Engineer: The target is a tail protein, or possibly one domain of it: MKELLLNLETQLATVTAIQYIDEDWGQLDDYGPNPPVKWPCCLVDFADADYSEIGIDRSATPQNRQQAFGSVTFNFANRKITNSSKNAPINQKDQAYLLLGIIEEVHTKIHGFRPDANSGSLIRKSFRRVKRDDGIQQYRVIYNIGLNNV

The starting minibinder is: SSFLDFELLDFEQERLIAHFKKFERMAENNPNVSKREFRRIRRRFRRHVRERERVRKTPDFKNNDTGSPTFREMARLREEFKRDLRDLYRLILQ

Modelled complex:
Amino acid sequence: MKELLLNLETQLATVTAIQYIDEDWGQLDDYGPNPPVKWPCCLVDFADADYSEIGIDRSATPQNRQQAFGSVTFNFANRKITNSSKNAPINQKDQAYLLLGIIEEVHTKIHGFRPDANSGSLIRKSFRRVKRDDGIQQYRVIYNIGLNNV
Amino acid sequence: SSFLDFELLDFEQERLIAHFKKFERMAENNPNVSKREFRRIRRRFRRHVRERERVRKTPDFKNNDTGSPTFREMARLREEFKRDLRDLYRLILQ
């Protein structure tokens, strides 16, 4: 599974507009106004449900557990341009489109990608904007992946 | 079961430990950091490192038994390392 993470990060690194790629260890939420990242960033979380999923998925049907589906969460984030002028919408639009363009480029490289000989392909499950009140623009994109007999 | 396994958790913790050591050097060189609080956080971190080393020597780790209580302990340690890192960084930025 380590190789799966490394291969995903290698694919993400080909999207040169991303300035920081790391595992998600709470950089955006737990570090106050100074997250230890560069902007824009992509943070990777494997089976983020391992602490919520352990409590919930242990009640899941045995059939789902034997099929061994995992998920990979990508958090894409950028710092919003300060709105010091209400009539500077172009830079804000450019920032919004930059992150969405990054997400689309990542999708072309990740959707259908097999990061390991023992894995299925990554298939996008969901895409959503994460609403924040702290000047960070964030989208969460989740991909499912099948795993061989885990 | 998820695709998390002992190898992935072990690698992630190795990277978190490396981040902590980077912040540790920043704290050592910062006169505004409380030495008492720094030593308290560092002692807690060192305990978690010892717990990780114990897990790494178990049969459950060697056999990649992701259904075991030992696997849940390894997953908990990842969260403890995240907390150690957060607490040290906040101390530096106080």

Analyst: Every structure and binding outcome here is a prediction from modelling, not a measurement.

Engineer: Is the binder variant with Glu12Pro, Lys82Phe and Arg90Lys stronger or weaker?

Analyst: Much weaker, as predicted, with no reliable placement. Glu12 lay against target Glu23, Lys82 against target Trp25, and Arg90 hydrogen-bonded to the target's Asp30 backbone. Proline may disrupt helix 1, but the three effects can't be separated.

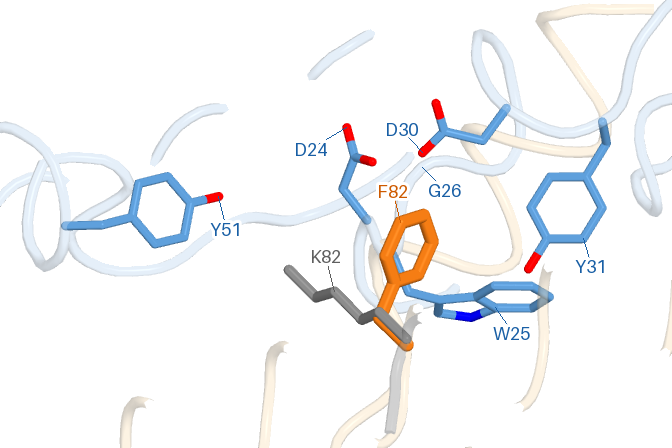
Lys82Phe overlaid on the baseline pose near target Trp25 and Tyr31, with the old side chain gray, the new orange and target residues blue. Dashes in these pictures mark polar contacts in a single prediction; only those that persist from model to model count as bonds in the text.

Engineer: Would Ser1Gln, His19Arg and Tyr89Ala make the complex more or less stable?

Analyst: Far less stable in the model, which finds no convincing arrangement. Ser1 was marginal, but His19 hydrogen-bonded to target Asp22. Tyr89, in helix 4, rested on target Tyr31 and Pro36 and hydrogen-bonded to the Asn34 backbone, which alanine's side chain cannot do.

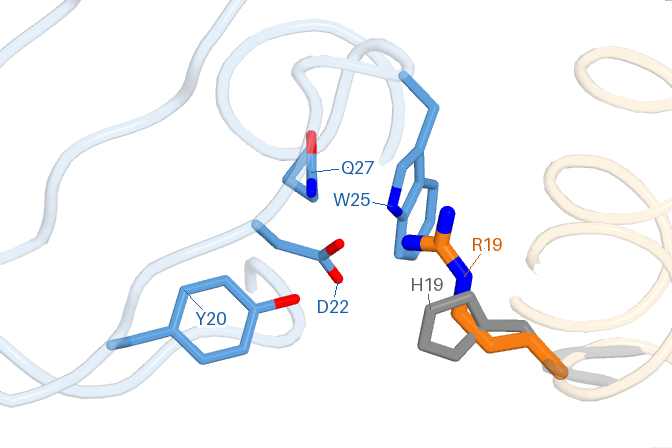
His19Arg overlaid on the baseline pose near target Asp22 and Trp25.

Engineer: How would you classify Ser2Asp with Ala75Arg and Leu85Trp?

Analyst: Strongly affinity-reducing, by prediction, and the pose is uncertain. Ser2 only grazed the target and Ala75 had no steady contact. Leu85 sat against target Trp25, where a bulky tryptophan may not fit.

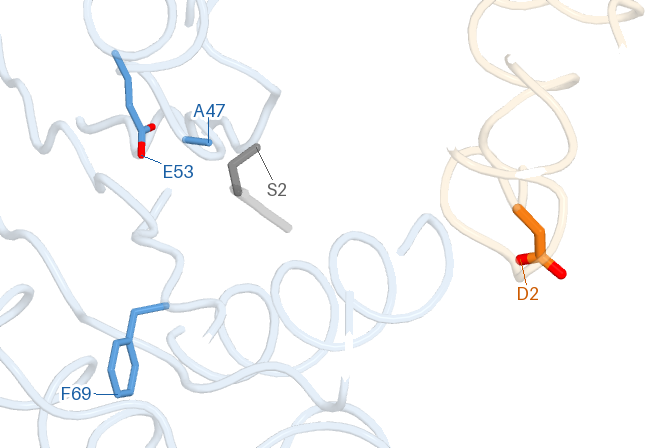
Ser2Asp overlaid on the baseline pose near target Ala47 and Phe69.

Engineer: What affinity change is expected from Phe11Trp and Glu79Val?

Analyst: A large predicted decrease, without a dependable pose. Phe11 nestled against Lys2, Leu5 and Leu6 of the target's helix, while Glu79 was peripheral. The larger ring may crowd that patch.

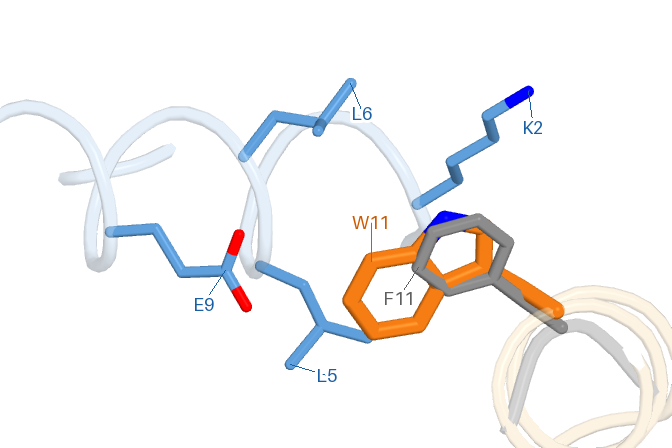
Phe11Trp beside target Lys2, Leu5 and Leu6.

Engineer: Is Glu12Gln with Phe38Leu a gain, a loss or neutral?

Analyst: A predicted gain, and both enter the baseline. Glu12 put a negative charge beside target Glu23; neutral glutamine keeps the packing and adds a hydrogen bond to it. That relief is the likely reason, since position 38 has no steady contact either way, though neither mutation appears alone.

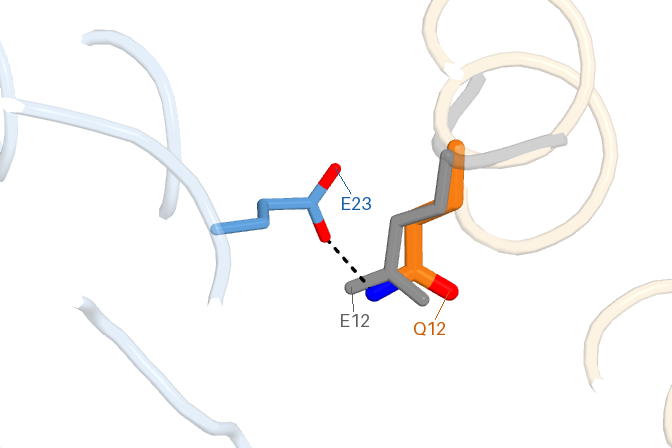
Glu12Gln beside target Glu23.

Engineer: What is the effect of Arg72Lys, Arg86Asn and Tyr89Asp?

Analyst: Very unfavourable for modelled binding; the binder can't be placed reliably. Arg72 had no steady contact, but Arg86 lay against target Asp30 and Tyr31. Losing its positive charge and swapping the Tyr89 ring for an acid probably suits that acidic, aromatic loop poorly.

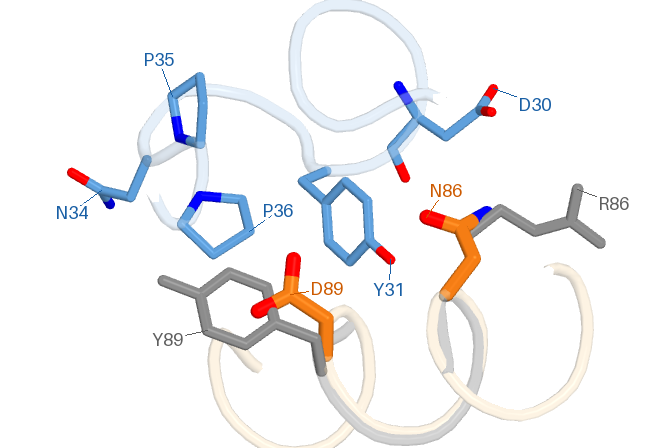
Tyr89Asp and Arg86Asn overlaid on the baseline pose near target Asp30, Tyr31 and Pro36.

Engineer: Stronger or weaker with Leu8Trp, Arg72Val and Tyr89Gln?

Analyst: Predicted to be far weaker, with no trustworthy pose. Leu8 fitted among target Met1, Leu5 and Phe46, where tryptophan may be too large. Glutamine at 89 can hydrogen-bond but offers no ring for target Tyr31 and Pro36.

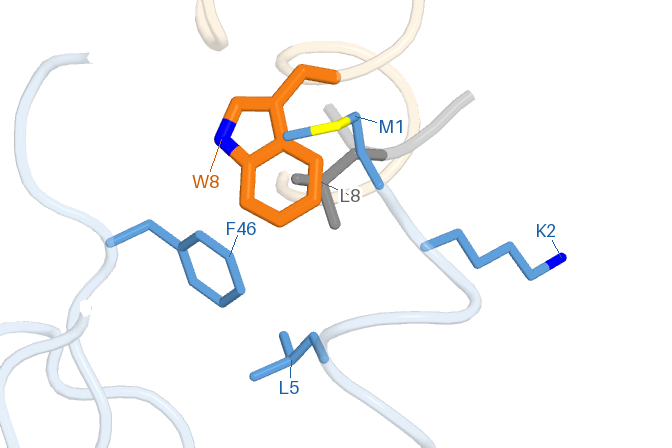
Leu8Trp beside target Met1, Leu5 and Phe46.

Engineer: How stable is the complex with Phe11Tyr, Arg72Pro and Arg86Glu?

Analyst: Much less stable, as computed, and its geometry is unresolved. Tyrosine brings a hydroxyl to the target's greasy Leu5 and Leu6, proline may distort helix 4, and Glu86 could repel target Asp30. Any of these might be responsible.

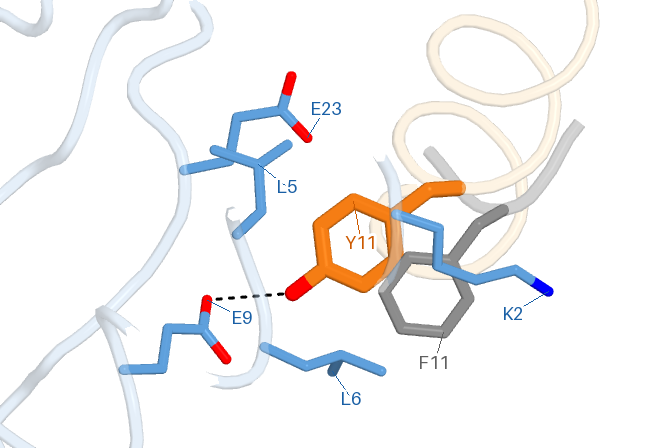
Phe11Tyr beside target Leu5, Leu6 and Glu9.

Engineer: Do Phe3Met and Glu7Val enhance affinity, reduce it or leave it alone?

Analyst: They are predicted to be about neutral, so the baseline stays. In the binder's opening loop, methionine keeps Phe3's contacts with target Met1, Phe46, Gly70 and Ser71, trading Val72, Ile145 and Leu147 for Ala49. Val7 still meets target Lys2, though binder Asp5 leaves target Met1. A flexible hydrophobic side chain seems acceptable at position 3.

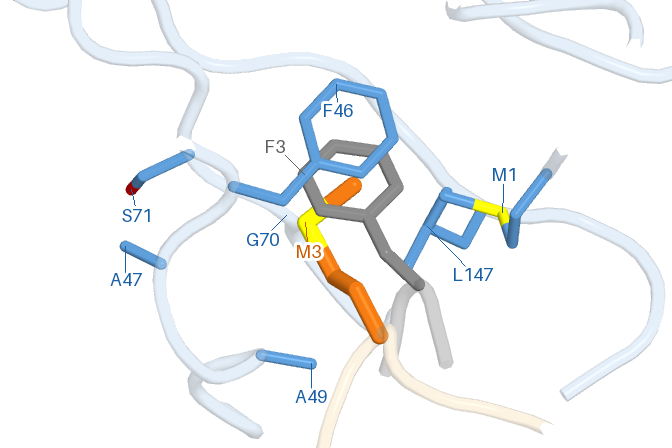
Phe3Met beside target Met1, Phe46 and Ala49.

Engineer: What should I expect from Phe3Tyr, Leu8Asn and Gln12Glu?

Analyst: A steep decrease in computed affinity, with no credible placement. Positions 3 and 8 both bring polar groups to the hydrophobic surface around target Met1 and Phe46, and Glu12 restores the like charge by target Glu23. All three could contribute.

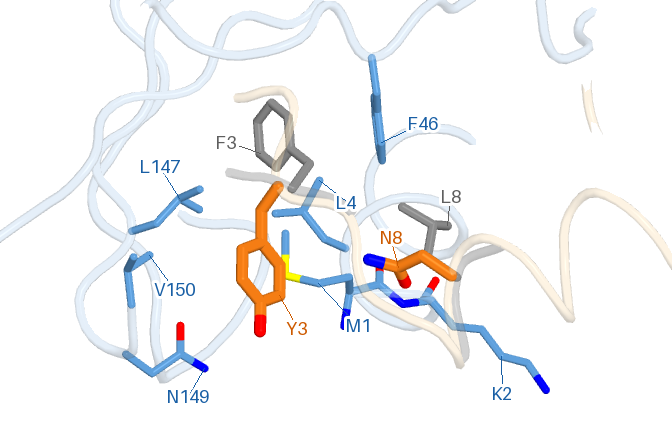
Phe3Tyr and Leu8Asn overlaid on the baseline pose near target Met1, Phe46 and Leu147.

Engineer: How would you label Phe3Arg, Arg72Ile and Leu85Glu?

Analyst: A large predicted loss, and the model settles on no pose. Charges replace two hydrophobic contacts, Phe3 against target Phe46 and Leu147, and Leu85 against target Trp25. Burying a charge means stripping away its water, which may be the cost here.

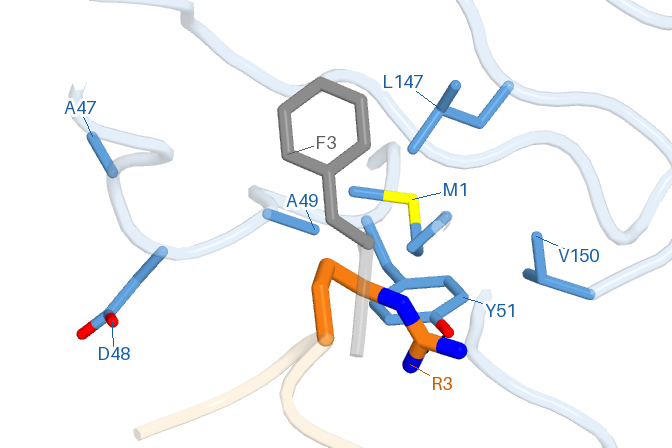
Phe3Arg near target Met1, Asp48 and Leu147.

Engineer: How do Leu4Ile, Lys57Gly and Leu85Val affect binding?

Analyst: Favourably, the prediction says, and all three are kept. Leu4 just brushed target Asp48; isoleucine also brushes Phe46 and Ala47. Valine preserves the contact with target Trp25, and position 57 has no steady contact. These small shifts don't clearly explain the improvement.

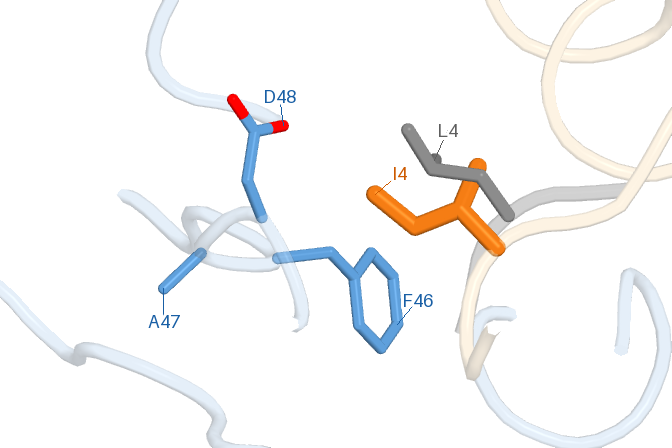
Leu4Ile beside target Phe46, Ala47 and Asp48.

Engineer: Is binding stronger or weaker with Lys82Leu, Arg86Lys and Tyr89Met?

Analyst: Much weaker in the prediction. Leu82 still meets target Trp25. Lys86 gains a salt bridge to target Asp30 but gives up arginine's packing on Trp25, Gly26 and Tyr31. Met89 keeps target Tyr31 but loses Pro36 and the Asn34 hydrogen bond. Elsewhere, binder Leu8 leaves target Phe46, and binder Arg15 loses its bridge to target Asp22. The new salt bridge apparently can't compensate.

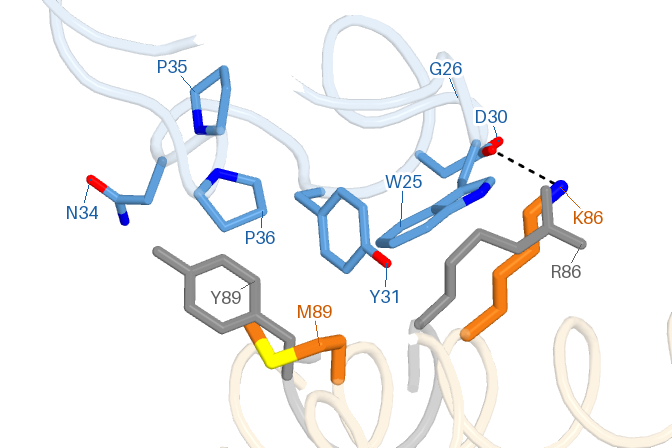
Arg86Lys and Tyr89Met beside target Trp25, Asp30, Tyr31 and Pro36.

Engineer: More or less stable with binder mutations Arg25Lys, Lys35Arg and Ala75Leu?

Analyst: More stable, as modelled, so they join the baseline. None touches the target steadily before or after, leaving the result unexplained by contacts.

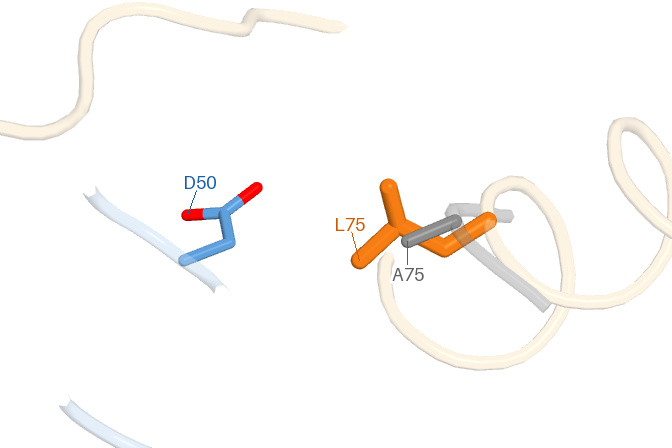
Ala75Leu near target Asp50.

Engineer: Which class does Phe23Leu with Tyr89Ala fall into?

Analyst: Sharply affinity-reducing, by prediction, with the placement in doubt. Binder Phe23 and Tyr89 both leaned on target Pro36, so two rings leave the same loop. Every variant replacing Tyr89 has fared badly, though always alongside other mutations.

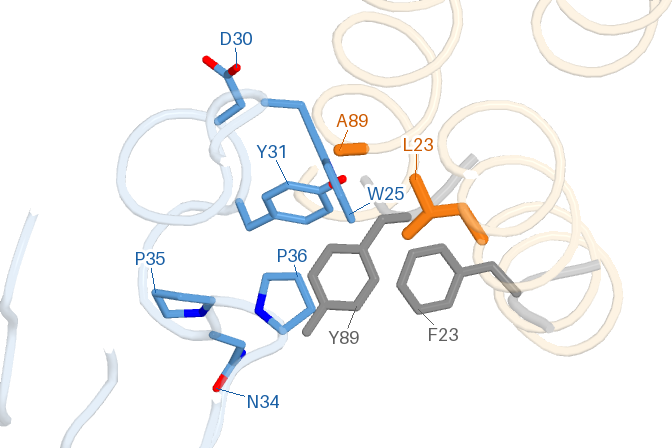
Tyr89Ala and Phe23Leu near target Tyr31, Asn34 and Pro36.

Engineer: What change is expected from Asp5Ser, Arg15Lys and Arg90Phe?

Analyst: A large decrease in predicted affinity, with no firm pose. Arg15 bridged target Glu9, Asp22 and Glu23, and lysine's single amino group probably can't span them as arginine's broad tip does. Phenylalanine also can't supply Arg90's hydrogen bond to target Asp30, and Asp5's contact with target Met1 may suffer.

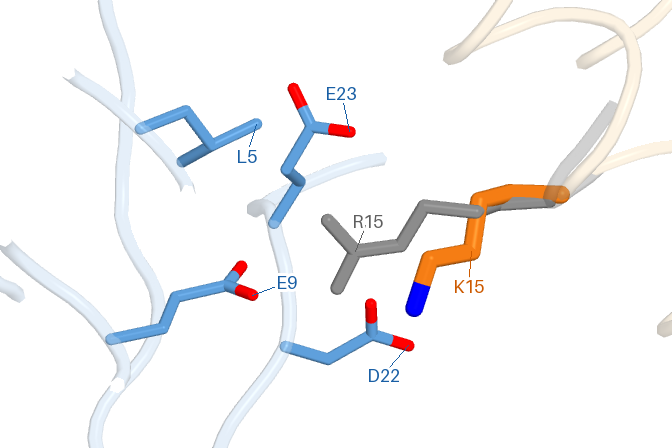
Arg15Lys overlaid on the baseline pose near target Glu9, Asp22 and Glu23.

Engineer: Gain, loss or neutral for Gln13Met, Met26Gln and Phe71His?

Analyst: A computed gain, and they carry forward. None contacts the target steadily, so the effect may be indirect. Binder Ser2 and the Phe3 backbone gain hydrogen bonds to target Asp48, and Phe3 reaches target Phe69, while binder Phe23 leaves target Pro36.

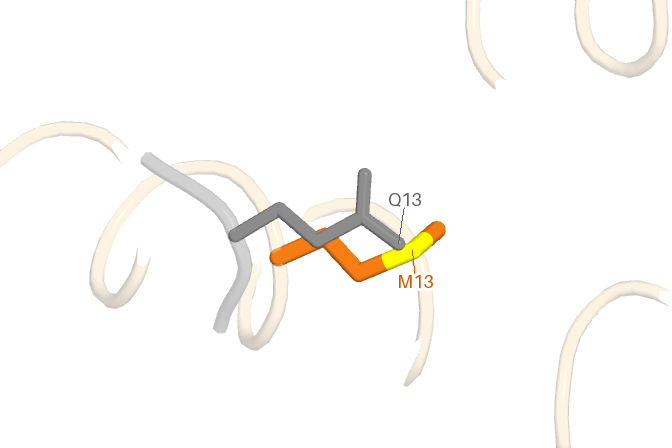
Gln13Met, with no target residue close enough to draw.

Engineer: Which design is best overall?

Analyst: That last variant, which has a confidently modelled interface and is predicted to bind far better than the start: SSFIDFELLDFQMERLIAHFKKFEKQAENNPNVSRRELRRIRRRFRRHVRERERVRGTPDFKNNDTGSPTHREMLRLREEFKRDVRDLYRLILQ

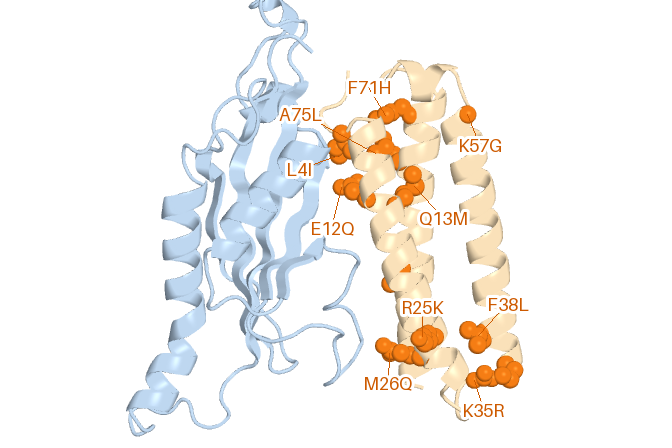
The final complex, with the target pale blue, the binder pale orange and side chains that differ from the start as orange spheres.

Engineer: What does this target want from a binder?

Analyst: The predictions favor hydrophobic side chains on the surface formed by target Met1, Leu5, Leu6 and Phe46: phenylalanine or methionine at binder position 3, leucine at 8 and phenylalanine at 11. The binder's opening loop adds hydrogen bonds to target Asp48.

For the target's acidic Glu9, Asp22 and Glu23, they favor binder Arg15, with neutral Gln12 and His19 as hydrogen-bond partners. Target Trp25 is covered by binder Leu16, Phe23, Lys82, Arg86 and a modest aliphatic residue at 85, such as valine. Binder Tyr89 supplies both a ring and a hydrogen bond to the target loop from Tyr31 to Pro36.

They argue against an acid beside target Glu23, prolines within helices, tryptophan or polar replacements at 8, 11 and 85, a charge at 3, and replacing Arg15, Arg86 or Tyr89. Because the mutations came in groups, each of these preferences remains an inference.